The starting design is an antibody Fv set against a largely helical face of a winged helix-turn-helix domain-containing protein from Desulfobulbaceae. The structures and binding effects described here are computed, not measured in a laboratory.

Target: MKKLRSSCMVPPECCVVIEMEKGARLGFRKAVLLQEIEALGSVKQAARVSKIEHSHAQELIREMNRCFTKPLVSYPQVAAPDDHASLTPYGAQMVSTYWKQFEPIWLSILEERARHY

Starting design: VH: DVQLQESGPSLVKPSQTLSLTCSVTGDGNPYSARSWIRKFPGNRLEYMGYVTNIGNSRYNPSLKSRISITRDTSKNQYYLDLNSVTTEDTATYYCANSSFLYWGQGTLVTVSA VL: DIVLTQSPATLSVTPGNSVSLSCRASQSIESSPHWYQQKSHESPRLLIKATTTLMSGIPSRFSGSGSGTDFTLSINSVETEDFGMYFCQQRYDVNRTFGGGTKLEIK

Structure prediction before any mutation:
Amino acid sequence: MKKLRSSCMVPPECCVVIEMEKGARLGFRKAVLLQEIEALGSVKQAARVSKIEHSHAQELIREMNRCFTKPLVSYPQVAAPDDHASLTPYGAQMVSTYWKQFEPIWLSILEERARHY
Amino acid sequence: DVQLQESGPSLVKPSQTLSLTCSVTGDGNPYSARSWIRKFPGNRLEYMGYVTNIGNSRYNPSLKSRISITRDTSKNQYYLDLNSVTTEDTATYYCANSSFLYWGQGTLVTVSA
Amino acid sequence: DIVLTQSPATLSVTPGNSVSLSCRASQSIESSPHWYQQKSHESPRLLIKATTTLMSGIPSRFSGSGSGTDFTLSINSVETEDFGMYFCQQRYDVNRTFGGGTKLEIK
């Protein structure tokens, strides 16, 4: 059940929420956070570049790891796990699937907005 | 198997823009972030920056005024543009995936009058 | 910028002997460093991530240690295929920086 929420502010990408599996959804902000974790290998750095609090990023990850059937983010058993985070194989798959589905939805939103402006 | 391949000119004149392309094949996740790294004569490595699939880019501050990293996800390519080059920009340029597990073979770009 | 100083610049070793390569950071970088090997005419190869985690396919004679500002790559019983350049990279800051490298060569 994929849903486009019209209540998102501009930029409209925030409205793209995709149900990846039963009862588990990814929205744009969570997908961007996961992508920055993949790019940087660090929850702290991903939060910084995404301009959100580190504690909020941790909360989002805990929510995702709880709601999905498999964890999306893994931590090594080290002193500073948030600096050595990575996507699990399942997490990488979910992020890739989100962006693949996001792209046509996003283009449709842009076409609709261009017609009204 | 993921493969990355750099392409572009091997010689650029000072003050011009250096433009390179990285082509990616065999990638099961074409939406992952991509990076550029260069190696100067004398074996010094410099991280240049990365770009995400949605176009968010982060650059080495020393290059920020001159660098642009962009991508075309439909072609599974990403690009480096470095403006106003000098002979100090002579280097071997590499593209790599975000984990730095996969690197291109590198392309030498010489900046010379 | 976080400066990484690698020493020695060149290390000559007879195959079968063990060596340690040093990487020192200008400030604490916690346990962030990665280690790369680069042989002549090849691209860098990731050996170790996050100070101690050996990448798949890398021989167990390689190991990493350290924390804070002082890091070591150790090669137990060097083999002829191990000769080449070795670089450390800090990933504590988004602006990644590399050390100047250590050349491992046959004695």
């Amino acid at each position: 059940m994929k849903k486009l929420r019209s209540s998102c502010m501009v930029p409209p990408e925030c409205c793209v929420v995709i149900e990846m599996e039963k009862g588990a959804r990814l929205g744009f902000r969570k997908a961007v956070l996961l992508q920055e974790i993949e790019a940087l290998g660090s929850v702290k750095q991903a939060a910084r570049v995404s301009k959100i609090e580190h504690s909020h990023a941790q909360e989002l990850i805990r929510e995702m790891n709880r709601c999905f059937t498999k964890p999306l983010v893994s931590y090594p058993q080290v002193a500073a796990p948030d600096d050595h985070a990575s996507l699990t194989p399942y997490g990488a798959q979910m992020v890739s699937t989100y962006w693949k589905q996001f792209e046509p939805i996003w283009l449709s939103i842009l076409e609709e907005r261009a017609r009204h402006y | 198997d993921v493969q990355l391949q750099e392409s572009g000119p091997s010689l650029v004149k000072p003050s011009q823009t250096l433009s390179l392309t990285c082509s990616v094949t065999g990638d099961g996740n074409p939406y992952s972030a991509r990076s550029w790294i260069r190696k100067f004569p004398g074996n010094r490595l410099e991280y240049m920056g990365y770009v995400t699939n949605i176009g968010n880019s982060r650059y080495n501050p020393s290059l920020k005024s001159r660098i642009s990293i962009t991508r075309d996800t439909s072609k599974n390519q990403y690009y480096l543009d470095l403006n106003s080059v000098t002979t100090e920009d002579t280097a071997t340029y590499y593209c790599a995936n975000s984990s730095f597990l996969y690197w291109g073979q590198g392309t030498l770009v010489t900046v010379s009058a | 910028d976080i400066v990484l100083t690698q020493s020695p610049a060149t290390l000559s070793v007879t195959p079968g002997n063990s060596v340690s390569l040093s990487c020192r950071a200008s400030q604490s970088i916690e346990s962030s460093p990665h280690w790369y090997q680069q042989k002549s005419h090849e691209s860098p190869r990731l050996l170790i991530k996050a100070t101690t985690t050996l990448m798949s396919g890398i021989p167990s004679r390689f190991s990493g240690s350290g924390s804070g500002t002082d890091f070591t790559l150790s090669i137990n019983s060097v083999e002829t295929e191990d000769f080449g350049m070795y670089f450390c990279q800090q990933r504590y800051d988004v602006n990644r920086t590399f050390g100047g490298g250590t050349k491992l060569e046959i004695k």

Numbering runs sequentially along each chain, without a standard antibody scheme. The heavy-chain loops lie across the target's Gln35 to Leu40 stretch and reach its Phe28 and Trp99. The light-chain CDR3 loop meets target Leu40 and Gln45. This design is the first parent sequence, against which variants are compared until one improves on it.

## Variant 1

Q: What happens to binding with glutamate in place of heavy-chain Tyr31 and alanine in place of light-chain Ser31?

A: It is predicted to weaken. Tyr31 rests against target Trp99 and Lys100, while the glutamate loses that packing and sits near the like charge of target Glu38. Ala31 gains a backbone hydrogen bond to target His84, but heavy-chain Arg58 loses its salt bridge to target Glu36.

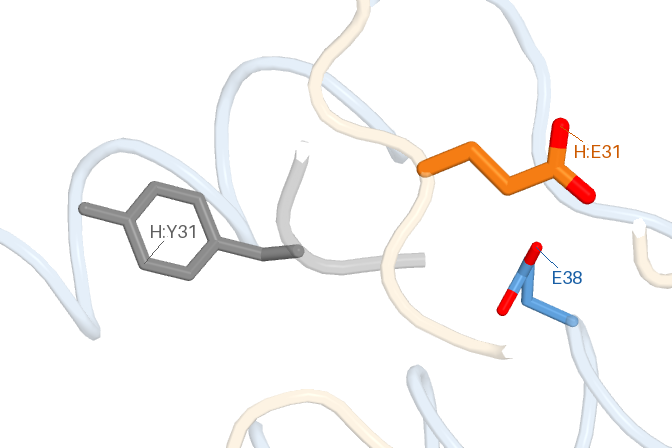
Glutamate in place of heavy-chain Tyr31 near target Glu38, with the old side chain gray (overlaid on the new pose), the new one orange and the target blue. These views use one predicted model apiece and draw its polar contacts as dashes; the text counts only contacts that most of the models share.

## Variant 2

Q: Methionine in place of heavy-chain Asn53, histidine in place of heavy-chain Asn56 and serine in place of light-chain Tyr92: gain, loss or wash?

A: A predicted wash. Met53 trades a hydrogen bond to target Gln35 for packing against target Glu103, and His56 finds no steady partner. Ser92 keeps the bond to target Gln45, which comes from the backbone.

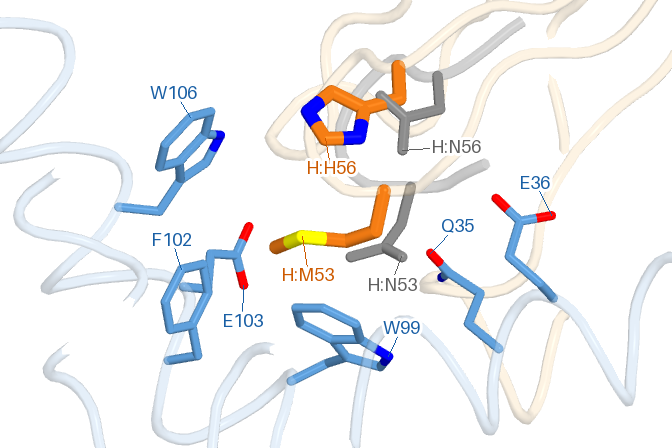
Heavy-chain Met53 and His56 replacing asparagines, with target Gln35, Glu36, Trp99 and Glu103.

## Variant 3

Q: True or false: glutamate in place of light-chain Asp93 would outperform the parent sequence.

A: True, by prediction. Both acidic side chains only graze target Gln45, so the contacts do not explain the gain. This variant becomes the parent sequence.

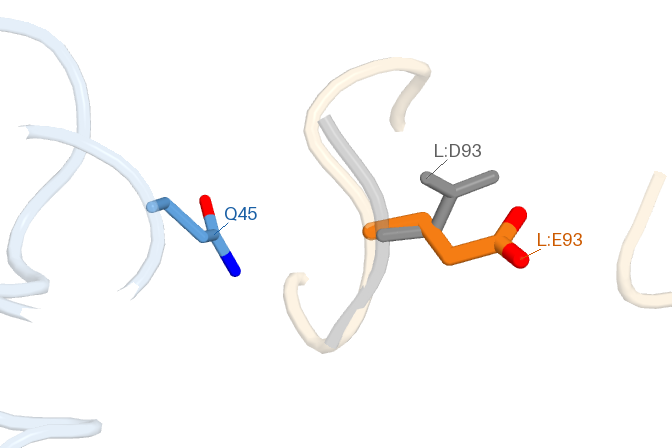
Glutamate in place of light-chain Asp93, beside target Gln45.

## Variant 4

Q: What would you expect from arginine in place of heavy-chain Ser99?

A: Expect weaker binding. The serine has no steady contact, and the arginine only brushes target Glu38. Heavy-chain Ala33 and Ser98 each lose a hydrogen bond to that glutamate, suggesting that the longer side chain unsettles its neighbours in this setting.

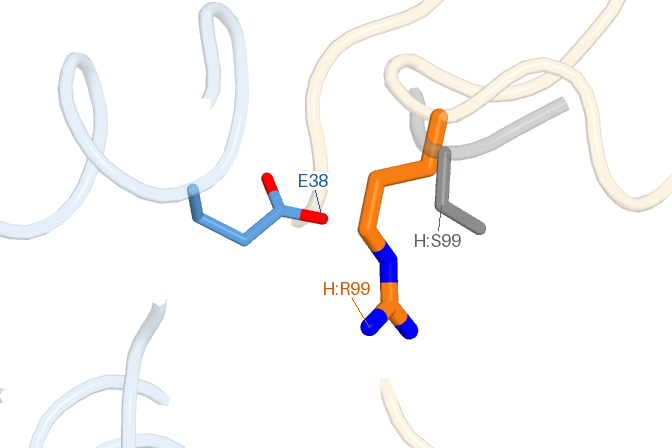
Arginine in place of heavy-chain Ser99, near target Glu38.

## Variant 5

Q: Before I order glutamate in place of heavy-chain Tyr31 on its own, does it hurt binding?

A: Yes, predicted binding suffers. The backbone hydrogen bond to target Gln35 goes, as does packing on target Trp99 and Lys100, leaving only Ser96. A flat ring probably suits this surface better than a carboxylate.

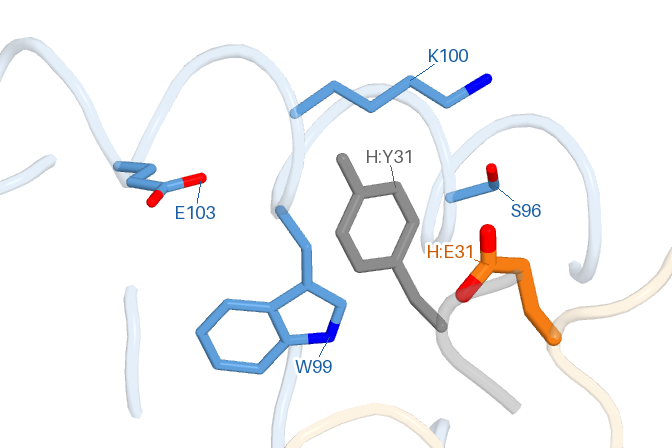
Glutamate in place of heavy-chain Tyr31, with target Ser96, Trp99, Lys100 and Glu103.

## Variant 6

Q: What happens if the heavy chain takes histidine in place of Tyr31, leucine in place of Gly55 and arginine in place of Ser99?

A: Predicted binding improves, and all three substitutions enter the parent sequence. Where glycine made no steady contact, Leu55 nestles against target Pro12, Phe28, Phe102 and Trp106. His31 keeps a ring against target Trp99, and Arg99 skims target Ser86. Covering that hydrophobic patch is a plausible source of the gain, particularly as Arg99 alone did poorly, but the leucine's effect is not isolated.

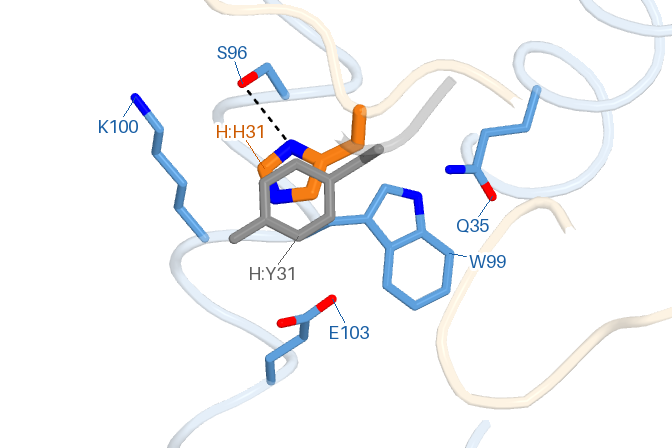
Histidine in place of heavy-chain Tyr31, with target Gln35, Ser96, Trp99 and Lys100.

## Variant 7

Q: Quick check on threonine in place of light-chain Arg91: gain, loss or wash?

A: A computed wash. This position bonds to target Gln45 through its backbone, which threonine does too.

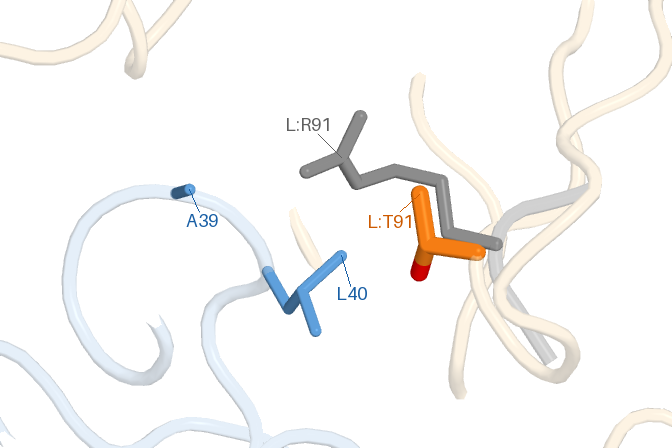
Threonine in place of light-chain Arg91, near target Ala39 and Leu40.

## Variant 8

Q: True or false: phenylalanine in place of heavy-chain Tyr50, glutamine in place of light-chain Arg91 and isoleucine in place of light-chain Val94 would beat the parent sequence.

A: False, a tie is predicted. Lacking the hydroxyl, Phe50 loses the hydrogen bond to target Glu36 but still covers target Ala39 and Leu40. Gln91 keeps its backbone bond, and Ile94 exchanges contact with target Leu40 for Arg48.

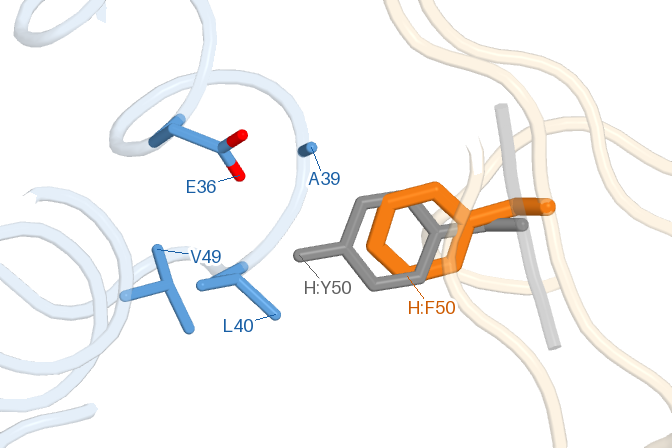
Phenylalanine in place of heavy-chain Tyr50, with target Glu36, Ala39, Leu40 and Val49.

## Variant 9

Q: What would you expect from lysine in place of light-chain Ser31?

A: Expect roughly unchanged binding. The serine lightly touches target Asp82, and the lysine, despite its complementary charge, makes no lasting contact.

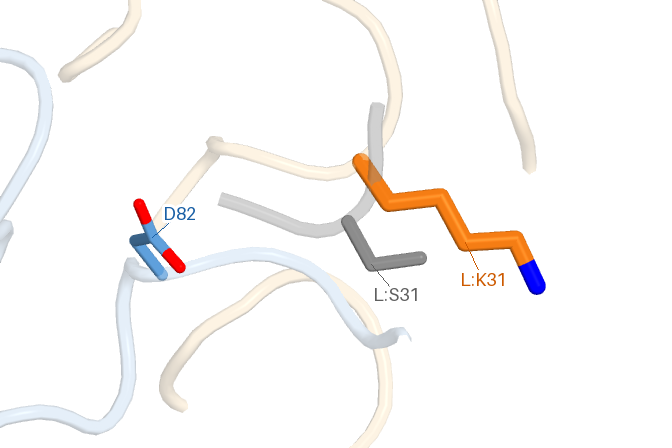
Lysine in place of light-chain Ser31, near target Asp82.

## Variant 10

Q: Does it hurt to put proline in place of heavy-chain Ala33 and leucine in place of heavy-chain Thr52?

A: No, it is predicted to help, and both join the parent sequence. Pro33 extends its packing from target Ala39 to Glu38. Leu52 keeps the contacts with target Gln35 and adds Glu36, while heavy-chain Ile54 gains target Phe102 and Trp106. A closer fit along the helix may explain the gain, though neither substitution is tested alone.

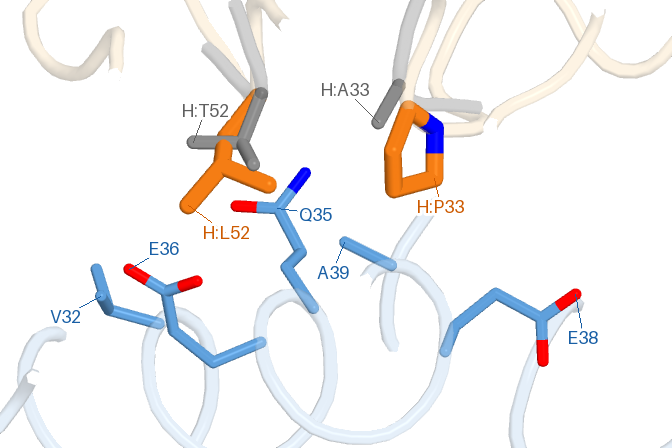
Heavy-chain Pro33 and Leu52 replacing alanine and threonine, with target Gln35, Glu36, Glu38 and Ala39.

## Variant 11

Q: What happens with tyrosine in place of heavy-chain Arg58 and serine in place of light-chain Tyr92?

A: Very little, by prediction. Tyr58 gives up the salt bridge to target Glu36 and the contacts with target Val49, while Ser92 retains its backbone bond. The salt bridge appears dispensable here.

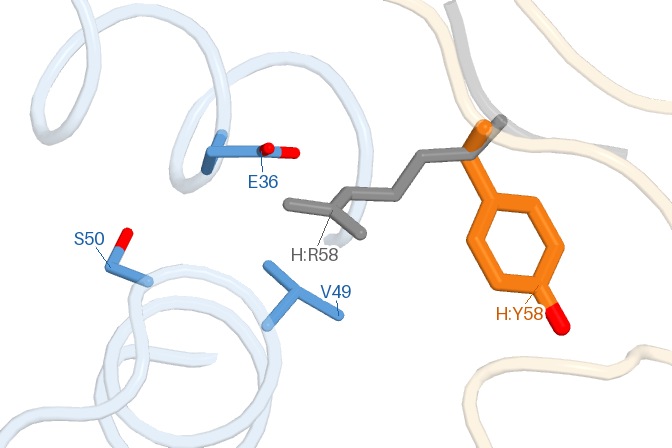
Tyrosine in place of heavy-chain Arg58, with target Glu36, Val49 and Ser50.

## Variant 12

Q: Tyrosine in place of heavy-chain Leu52, alanine in place of heavy-chain Arg58 and proline in place of light-chain His34: gain, loss or wash?

A: A large predicted loss, and the pose shifts. Tyr52 hydrogen-bonds to target Glu36 but drops the backbone bond to Gln35, and heavy-chain Pro33 comes away from target Glu38 and Ala39. Ala58 loses the arginine's contacts. Light-chain position 34 has no steady target contact either way, though proline could distort the chain. The blame cannot be apportioned.

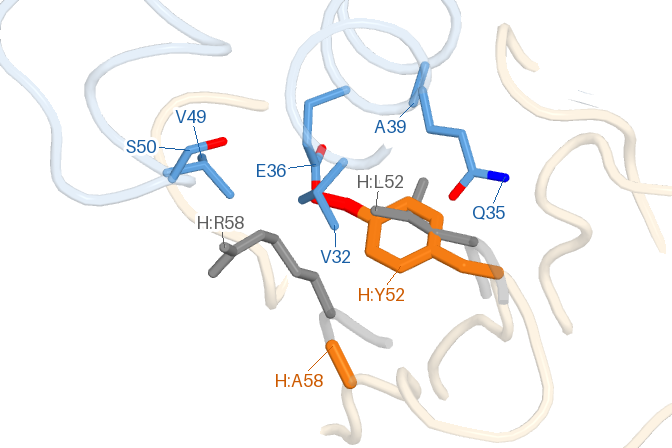
Heavy-chain Tyr52 and Ala58 replacing leucine and arginine, with target Gln35, Glu36, Ala39 and Val49.

## Variant 13

Q: True or false: tyrosine in place of light-chain Arg91 would outperform the parent sequence.

A: False, the two are predicted to tie. A hydrogen bond to the backbone of target Leu40 disappears, but the bond to target Gln45 again survives.

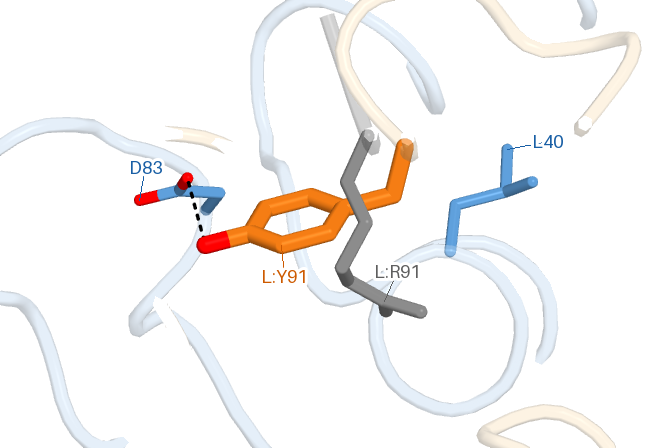
Tyrosine in place of light-chain Arg91, with target Leu40 and Asp83.

## Variant 14

Q: What would you expect from tryptophan in place of heavy-chain Ser98 and arginine in place of light-chain His34?

A: Expect about the same binding. Trp98 keeps the serine's contact with target Ala39 and adds packing and a hydrogen bond at target Glu38. Arg34 forms a new salt bridge to target Asp82. These added contacts leave the tie unexplained.

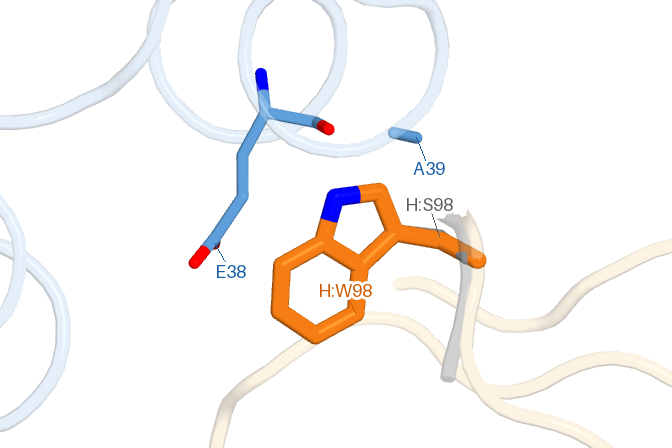
Tryptophan in place of heavy-chain Ser98, with target Glu38 and Ala39.

## Variant 15

Q: Before I order valine in place of heavy-chain Leu55, does it hurt binding?

A: No, it is essentially neutral in the prediction. Valine still reaches target Pro12, Phe28, Phe102 and Trp106, so the patch seems to accept either aliphatic side chain.

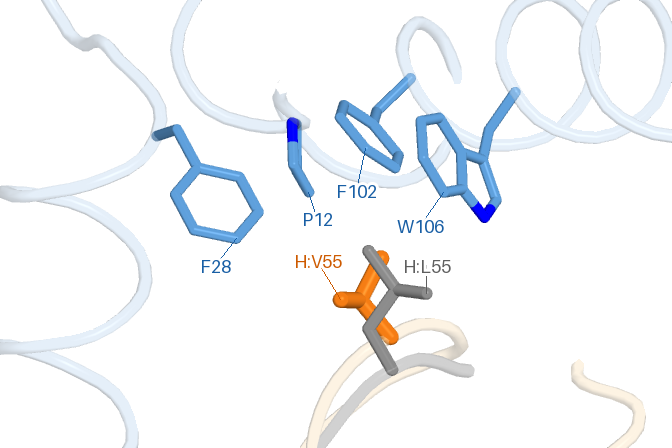
Valine in place of heavy-chain Leu55, with target Pro12, Phe28, Phe102 and Trp106.

## Variant 16

Q: What happens with tyrosine in place of heavy-chain Leu52, isoleucine in place of heavy-chain Asn56 and glutamate in place of light-chain Ser32?

A: Predicted binding gets much weaker. Tyr52 again loses the backbone bond to target Gln35, and heavy-chain Tyr50 stops packing on target Glu36 and Leu40. Ile56 settles on target Val32, while Glu32 only grazes target Gln45. Both large losses share Tyr52, which suggests, without proving, that its ring is too bulky here.

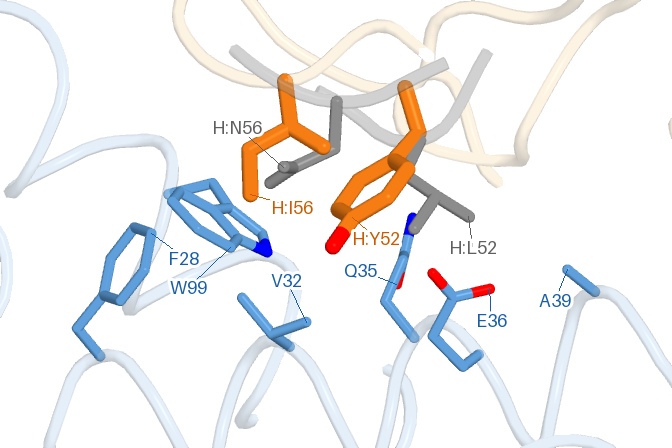
Heavy-chain Tyr52 and Ile56 replacing leucine and asparagine, with target Val32, Gln35, Glu36 and Trp99.

## Variant 17

Q: Isoleucine in place of heavy-chain Leu52, with leucines in place of light-chain Val94 and Arg96: gain, loss or wash?

A: A predicted loss. Ile52 preserves the leucine's contacts, and Leu94 shifts from target Gln45 to Leu40. Leu96 cannot make the arginine's hydrogen bonds to target Gln45 and the Leu40 backbone, making it the likeliest cause, though an unconfirmed one.

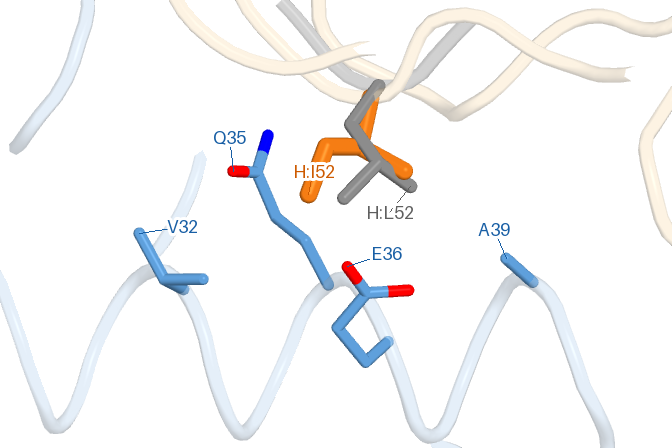
Isoleucine in place of heavy-chain Leu52, with target Val32, Gln35, Glu36 and Ala39.

## Variant 18

Q: True or false: phenylalanine in place of heavy-chain His31 and leucine in place of heavy-chain Arg58 would beat the parent sequence.

A: False, the prediction is a tie. Phe31 loses a hydrogen bond to target Ser96 but keeps its ring against target Trp99 and Lys100. Leu58 still touches target Val49, and the salt bridge again seems expendable.

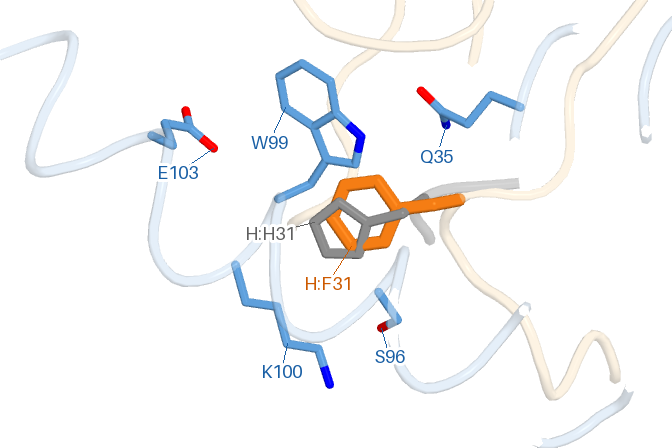
Phenylalanine in place of heavy-chain His31, with target Gln35, Ser96, Trp99 and Lys100.

## The best design

Variant 10 is the best design, predicted to bind far better than the start and with a confidently modelled interface. It carries heavy-chain His31, Pro33, Leu52, Leu55 and Arg99, plus light-chain Glu93.

Final design: VH: DVQLQESGPSLVKPSQTLSLTCSVTGDGNPHSPRSWIRKFPGNRLEYMGYVLNILNSRYNPSLKSRISITRDTSKNQYYLDLNSVTTEDTATYYCANSRFLYWGQGTLVTVSA VL: DIVLTQSPATLSVTPGNSVSLSCRASQSIESSPHWYQQKSHESPRLLIKATTTLMSGIPSRFSGSGSGTDFTLSINSVETEDFGMYFCQQRYEVNRTFGGGTKLEIK

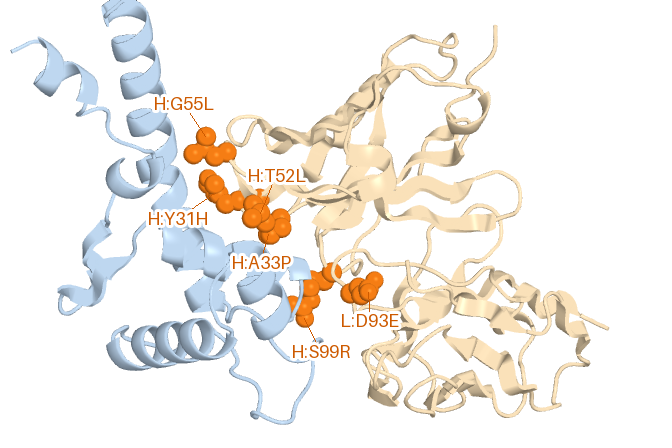
The final complex, with the target pale blue, the binder pale orange and the side chains that differ from the start as orange spheres.

## What this target wants

The predictions favor a heavy-chain CDR2 loop that covers the hydrophobic patch of target Pro12, Phe28, Phe102 and Trp106, using Ile54 and leucine or valine at position 55. They favor a ring at heavy-chain position 31 against target Trp99 and Lys100. Along the target's Gln35 to Leu40 helix, the preferred fit combines heavy-chain Pro33, Leu52 and an aromatic residue at position 50.

On the light chain, Arg96 looks worth keeping for its hydrogen bonds to target Leu40 and Gln45, and glutamate is favored over aspartate at position 93 for reasons unclear. Light-chain positions 91 and 92, which bond to target Gln45 through their backbones, tolerate other side chains, as does heavy-chain position 58.

The predictions argue against glutamate at heavy-chain position 31 and, less directly, tyrosine at position 52. Heavy-chain Arg99 is unfavorable alone, although the best design accommodates it, and extra salt bridges to the target's Asp82 and Asp83 bring no computed gain in the variant that makes them.